# Designing a minibinder against the acetolactate synthase small subunit

The target is the small subunit of acetolactate synthase from Bacteroidota, possibly a single domain of that protein. Its binding site combines a helical surface (Met15 to Thr27), a loop (Ile31 to Ile33) and a β-strand (Glu34 to Glu40).

Target sequence: MKEKRFKLSVFTENMPGMLSRITIIFTRRKINIESLNVSESEVKGISRFKIVVHTSEEQIIKITKQLEKQVDVLKANYYSESDMLLQGLEGTKFSKNTIN

Starting binder, 88 residues: NPLKIKLEINIEEEDGYLIIQIKYTELKKDDEEEEEEEEGKKTVNLPLPKKYDAALKSEIIQVGEEMKKAGKSFNDVLLAIAKILQSH

Predicted starting complex, target first:
């Protein structure tokens, strides 16, 4: 199973509670968080988590689905290292649609 | 047998954010100059809690350092900090 670096973008309410829940999700799967950044989104009351992990694509798909089931999660998307390159080449496409 | 590993936990406030940096640095033996390698650096940036004060900052630092001395993972440290922030 080949591991790659992924960036996970999660839009949530209840930032303090979701910080704990997100950390637990990765910990249960034995995946170390490489970095975690929380900022306010353009929508008041909605925070954006940007999480970098090194794991398999199988795991990041499962994590993304699990995150979308959380009551306070509005949207979760992941990007591989390749997708981050393509995102830069295609301009701001993901930044416009991160809430959809 | 642990090698010489430098563990640092730095907590800063910047523009309404709480920045938590945990740095792992492998140190060379005494017969070589000390040189830091950045491969172990991990960062967390969070919005400041509503009641962030010196006591809360000290609690976060102390818990983080105790867990690092106990060999807990970065995720374990982050979870402990998150629980402190939830409870103020």
């Amino acid at each position: 199973m080949k591991e790659k670096r992924f960036k996970l973008s999660v839009f949530t309410e209840n930032m303090p509670g979701m910080l704990s829940r997100i950390t637990i999700i990765f910990t249960r799967r034995k995946i170390n968080i490489e970095s975690l950044n929380v900022s306010e989104s353009e929508v008041k009351g909605i925070s954006r988590f940007k999480i970098v992990v090194h794991t398999s694509e199988e795991q990041i798909i499962k994590i993304t689905k699990q995150l979308e089931k959380q009551v306070d999660v509005l949207k979760a998307n992941y990007y591989s290292e390749s997708d981050m390159l393509l995102q830069g080449l295609e301009g701001t496409k993901f930044s416009k649609n991160t809430i959809n | 047998n642990p090698l010489k590993i430098k563990l640092e936990i730095n907590i800063e406030e910047e523009d309404g954010y709480l920045i938590i940096q945990i740095k792992y640095t492998e140190l060379k033996k005494d017969d070589e100059e000390e040189e830091e390698e950045e491969e172990g650096k991990k960062t967390v940036n969070l919005p400041l809690p509503k009641k962030y004060d010196a006591a809360l900052k000290s609690e976060i630092i102390q818990v983080g350092e105790e867990m690092k001395k106990a060999g807990k993972s970065f995720n374990d440290v982050l979870l402990a900090i998150a629980k402190i922030l939830q409870s103020h």

All structures and binding effects described here are computed rather than measured.

The binder's fourth strand pairs with the target strand, while its second helix lies against the target's helical surface and loop. Each variant edits the binder and is compared with the running best, initially the starting design.

## Anchors on the strands and helix

Val44→Ile enlarges a strand residue that packs against target Leu36. The edit is predicted to be neutral for binding and is not kept. The variant's pose is uncertain, but the extra methyl group appears to offer nothing.

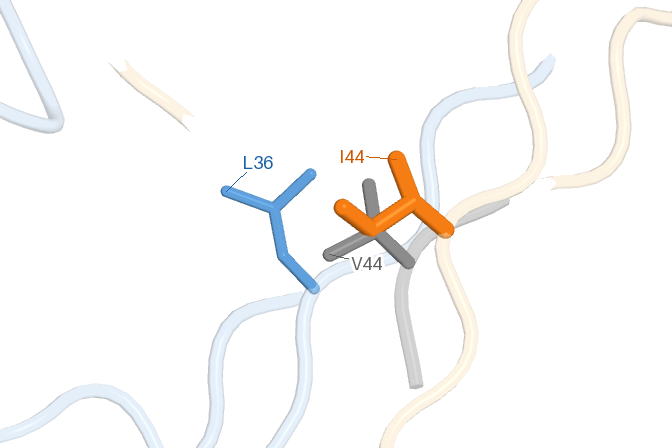
Val44→Ile beside target Leu36, with the old side chain in gray, the new one in orange and target residues in blue. The close-ups each come from a single predicted structure, whose polar contacts are dashed; a bond that most other predictions lack is treated as absent in the text.

Leu78→Phe replaces a helix residue resting on target Thr23. Swapped into the running best, it impairs predicted binding and is dropped. No reliable pose emerges; a rigid ring may fit this space less well than leucine.

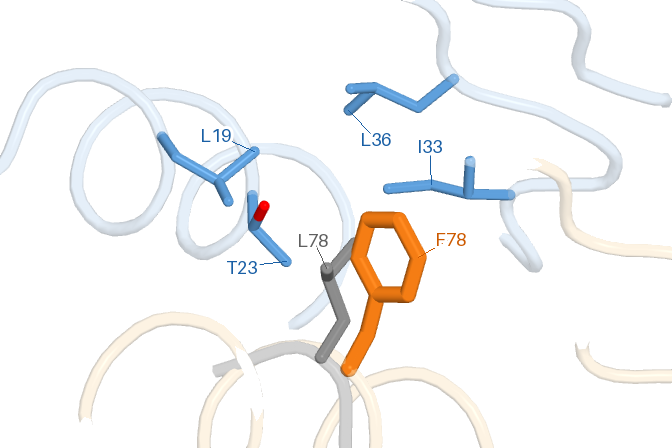
Leu78→Phe with target Leu19, Thr23, Ile33 and Leu36.

Asn75→Ala removes a helix side chain that hydrogen-bonds to target Thr27 and the backbone of Ile31 and Ile33, and also packs on Ile33. Predicted binding weakens, and the edit is discarded. The complex is poorly defined, plausibly because a methyl group cannot replace the amide's hydrogen bonds.

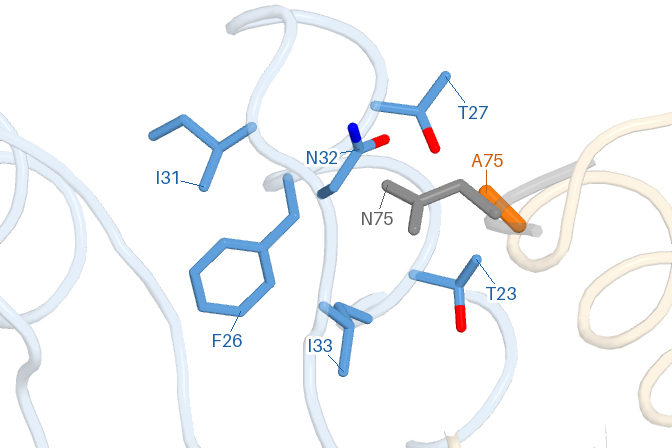
Asn75→Ala near target Thr27, Ile31, Asn32 and Ile33.

Tyr17→Asn shortens a residue on the binder's second strand that lies against target Ser39. The computed outcome is essentially no change, and tyrosine stays. Asn17 makes no steady target contact, suggesting that the ring contributes little in this design.

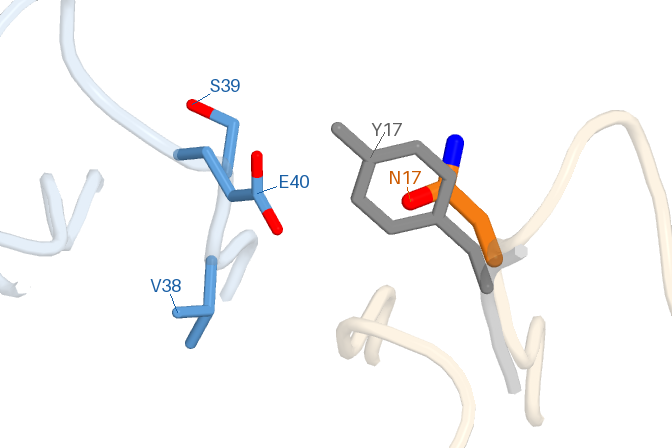
Tyr17→Asn near target Val38, Ser39 and Glu40.

Phe74→Asp/Leu78→Ala/Ala82→Gly alters helix residues that touch target Ile33, Thr23, and Leu19 and Ser20, respectively. Together the edits loosen predicted binding and are rejected. The binder cannot be placed with confidence. Lost nonpolar surface, an added charge and a helix-destabilizing glycine could each contribute.

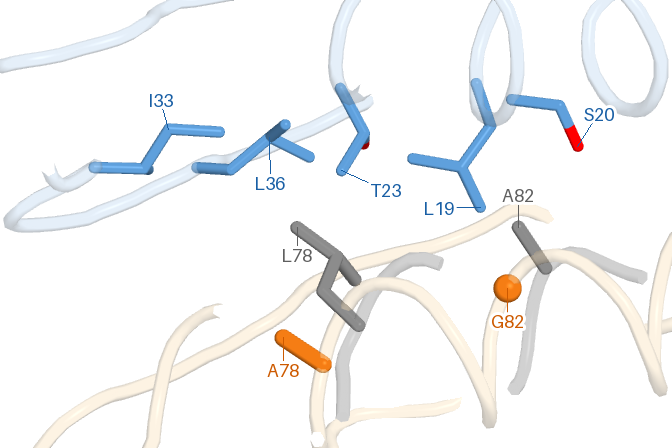
Leu78→Ala and Ala82→Gly, laid onto the earlier design's pose, with target Leu19, Ser20, Thr23, Ile33 and Leu36.

## The paired strand and the helix beside it

Thr43→Ile changes a strand residue whose backbone hydrogen-bonds to that of target Leu36. The predicted effect is neutral, and the edit is not retained. Ile43 makes the same bond, which does not involve the side chain.

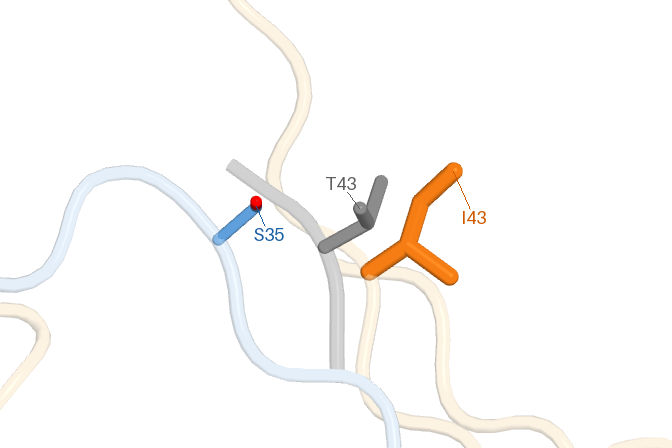
Thr43→Ile beside target Ser35.

Lys41→Ala/Phe74→Leu/Leu78→Phe combines a strand position that grazes target Glu34 with the helix contacts to target Ile33 and Thr23. The set is a predicted downgrade and is dropped. Its pose is unresolved. Leu78→Phe is unfavorable alone and may explain the decline, leaving the other edits' effects unknown.

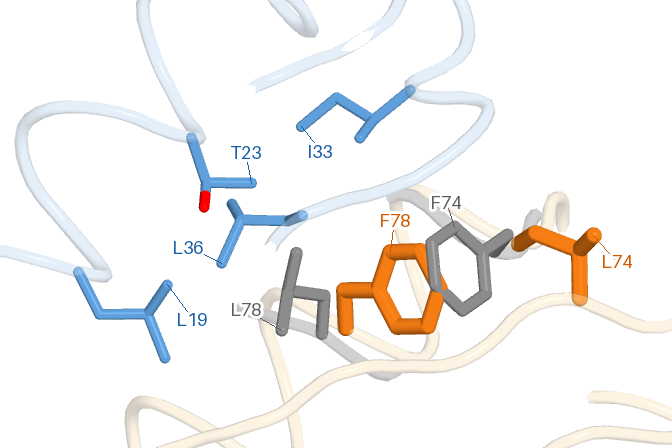
Leu78→Phe and Phe74→Leu with target Leu19, Thr23, Ile33 and Leu36.

Leu46→Tyr replaces a strand residue packed against target Leu19 and Val38. In the running best, this impairs modelled binding, so leucine stays. No dependable pose is found, but a bulky ring bearing a hydroxyl probably suits this aliphatic patch poorly.

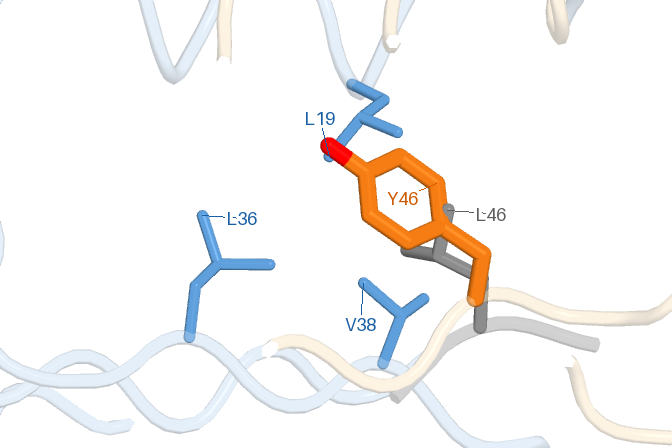
Leu46→Tyr with target Leu19, Leu36 and Val38.

Leu46→Met/Asn75→Ser/Gln86→Met edits the contact with target Leu19 and Val38, the hydrogen bonds around the target loop, and a helix glutamine that packs on target Pro16 and Gly17 and hydrogen-bonds to Ser20. The combination lowers predicted binding and is discarded. Its geometry is uncertain. Serine may be too short to replace Asn75, consistent with the alanine result, but no edit is isolated here.

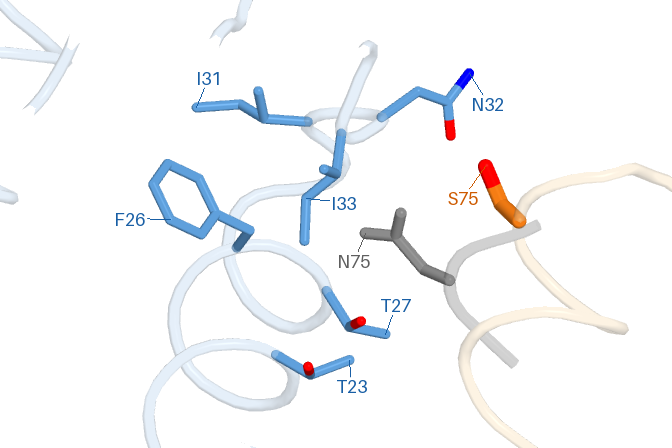
Asn75→Ser, laid onto the earlier design's pose, near target Thr27, Ile31, Asn32 and Ile33.

Lys41→Tyr puts a ring at the strand position that only brushes target Glu34. The computed outcome is about the same, and lysine is kept. Although the pose is unreliable, the result fits a position at the margin of the interface.

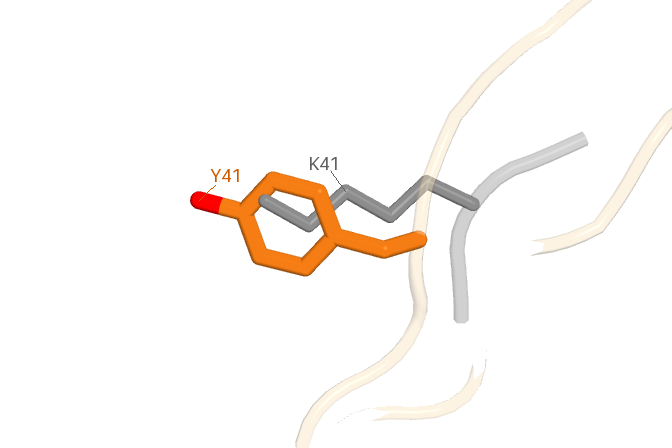
Lys41→Tyr, with no target residue close enough to be drawn.

Thr43→Ser trims the residue paired through its backbone with target Leu36. The edit preserves predicted binding and is not adopted. The backbone bond persists, as with isoleucine, so side-chain identity seems to matter little here.

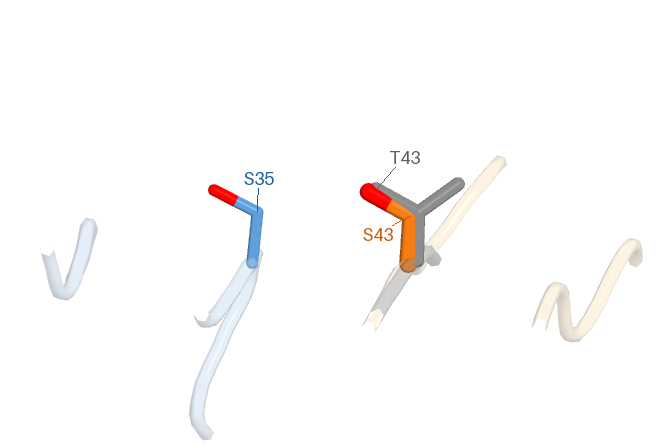
Thr43→Ser beside target Ser35.

## Contacts around the target's helical surface

Pro47→Ile/Ala82→Arg/Lys83→Phe replaces a strand proline that packs on target Met15 and Val38, a helix alanine against target Leu19 and Ser20, and a lysine that scarcely reaches Ser20. The predicted effect is unfavorable, and the set is rejected. No clear pose results. Arginine may crowd the space that alanine fills, though any of the edits could be responsible.

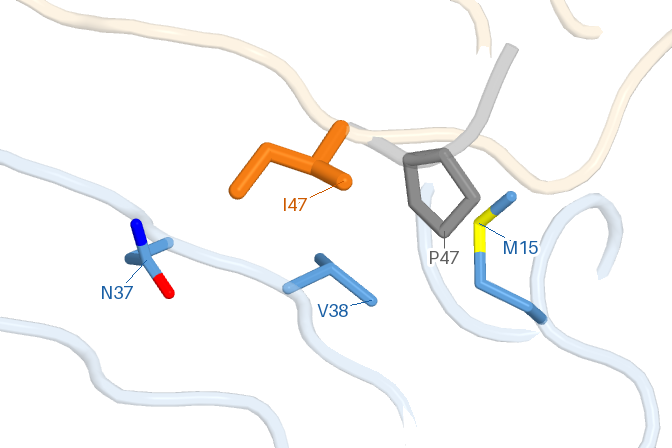
Pro47→Ile, laid onto the earlier design's pose, with target Met15, Asn37 and Val38.

Asp76→Glu lengthens a helix residue in marginal contact with target Thr27. The edit is neutral in the prediction and is not kept. The pose is uncertain, but little effect is expected from retaining the charge at a peripheral position.

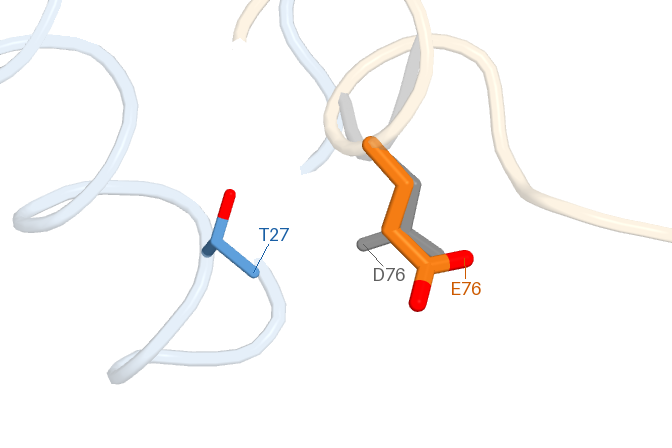
Asp76→Glu near target Thr27.

Leu78→His places a polar ring at the helix contact with target Thr23. It impairs predicted binding and is dropped. The model gives no trustworthy arrangement. With phenylalanine also unfavorable, this position appears to prefer an aliphatic side chain to a ring.

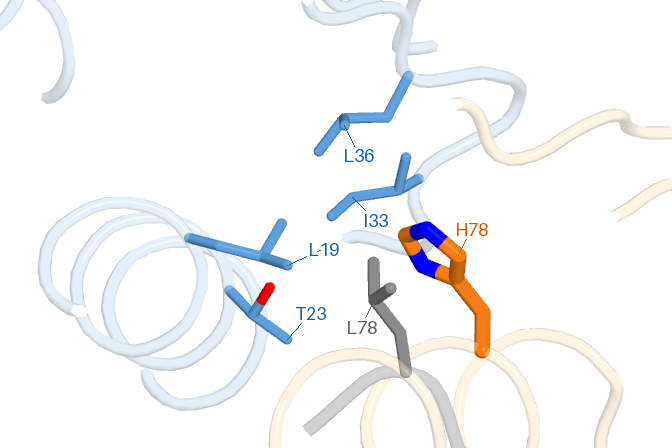
Leu78→His, laid onto the earlier design's pose, with target Leu19, Thr23, Ile33 and Leu36.

## Along the strand edge

Asn45→Phe/Leu46→Val/Lys83→Gln changes two strand residues and a helix residue. Asn45 pairs with the backbone of target Leu36 and Val38 and packs on Asn37, Leu46 touches target Leu19 and Val38, and Lys83 grazes target Ser20. Predicted binding declines, and the set is discarded. The pose is unresolved. Valine may not reach as far as leucine, or phenylalanine may suit target Asn37 poorly.

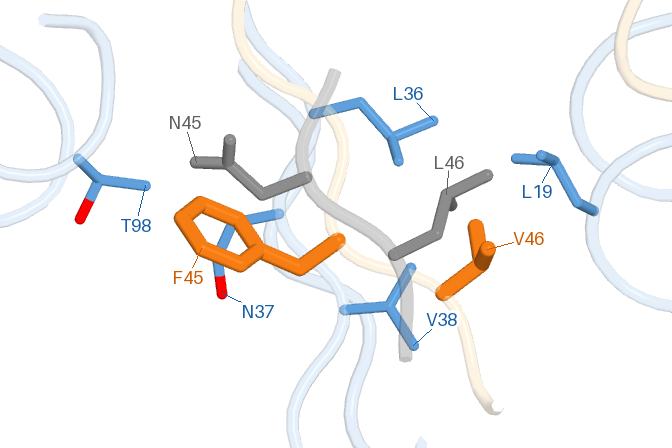
Asn45→Phe and Leu46→Val with target Leu19, Leu36, Asn37 and Val38.

Pro47→Ala replaces the strand proline that packs on target Met15 and Val38. The computed outcome is a large improvement, and this variant becomes the running best. Ala47 forms a backbone hydrogen bond with target Val38. Elsewhere, binder Thr43 gains a backbone bond to target Glu34, Tyr17 hydrogen-bonds to target Glu40 and Leu48 packs on target Met15, while Asn45 loses its packing on target Asn37.

Proline lacks a backbone NH and restricts strand geometry, so its removal probably lets the pairing extend. Isoleucine also supplies an NH, but in that earlier variant its bulk or the accompanying helix edits may have outweighed any benefit.

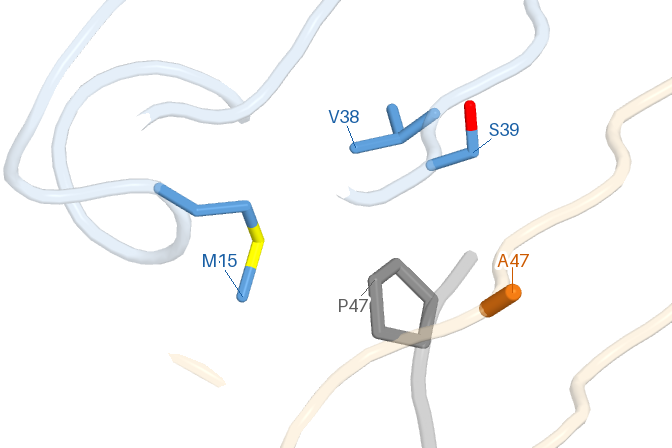
Pro47→Ala with target Met15, Val38 and Ser39.

Lys42→Met removes the charge from a strand residue that packs on target Glu34 in the new running best. The edit loosens predicted binding and is rejected. Met42 still packs on Glu34, while binder Leu79 loses contact with target Thr23. A positive charge beside the glutamate may be useful even without a direct salt bridge.

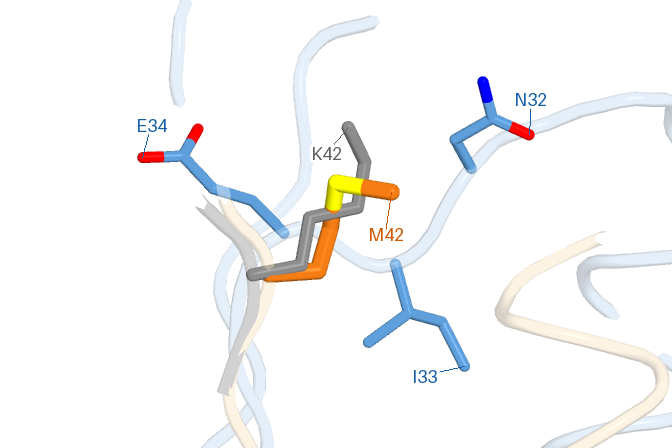
Lys42→Met with target Asn32, Ile33 and Glu34.

Lys42→Arg/Val44→Ala/Glu65→Asp edits the strand contacts with target Glu34 and Leu36, plus a first-helix residue with no steady target contact. The predicted effect is favorable, and all three edits are carried forward. Arg42 keeps the packing on Glu34 and adds a hydrogen bond to the backbone of target Ile33. Ala44 still touches Leu36, and Asp65 makes no lasting contact.

Binder Ala47 now packs on target Ser39 and Leu78 on target Ile33. Leu78 and Leu79 lose contact with target Thr23, and Gln86 loses its hydrogen bond to target Ser20. Arginine's retained charge and added bond offer a plausible explanation, but the gain cannot be assigned to any single edit.

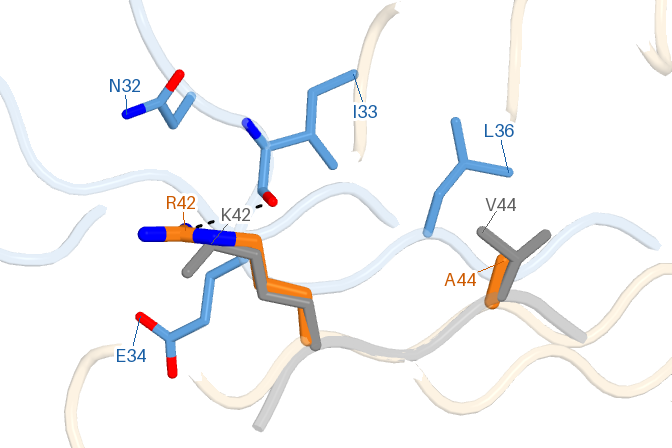
Lys42→Arg and Val44→Ala with target Asn32, Ile33, Glu34 and Leu36.

## The resulting design

The best design overall carries Lys42→Arg/Val44→Ala/Pro47→Ala/Glu65→Asp. It is predicted to bind far better than the starting design, and its interface is modelled with confidence.

Final sequence: NPLKIKLEINIEEEDGYLIIQIKYTELKKDDEEEEEEEEGKRTANLALPKKYDAALKSEIIQVGDEMKKAGKSFNDVLLAIAKILQSH

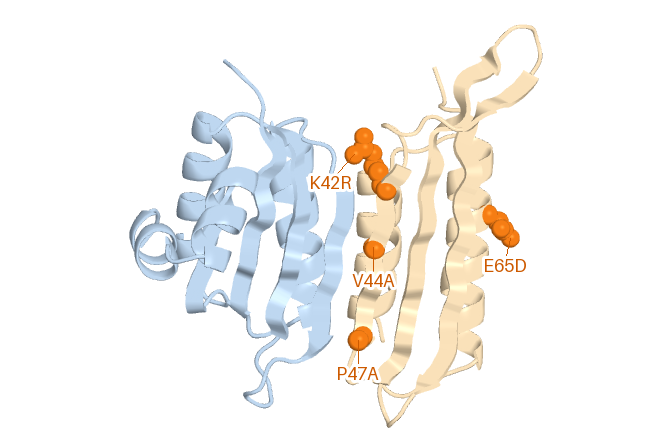
The whole final complex, with the target in pale blue, the binder in pale orange and side chains that differ from the start as orange spheres.

## What this target wants from a binder

The predictions favor an uninterrupted strand pairing, with binder positions 43, 45 and 47 hydrogen-bonded to the backbone of target Glu34, Leu36 and Val38. Alanine in place of proline at 47 gives the clearest gain. Position 42 appears to prefer a long, positive side chain beside target Glu34, and leucine suits position 46 against target Val38. Positions 41, 43 and 44 tolerate some variation.

On the binder helix, the predictions favor Asn75 for its hydrogen bonds to target Thr27 and the loop backbone, and Leu78 for nonpolar packing. Phe74 against target Ile33, Ala82 against Leu19 and Ser20, and Gln86 against Pro16 and Gly17 are reasonable to retain, though they are changed only in combinations. Binder Leu79, Leu48 and Tyr17 complete the modelled interface, meeting target Ser20 and Ile24, Met15, and Glu40, respectively.

The predictions argue against proline in the pairing strand, rings at positions 46 and 78, an uncharged methionine at 42, and loss of the amide at 75.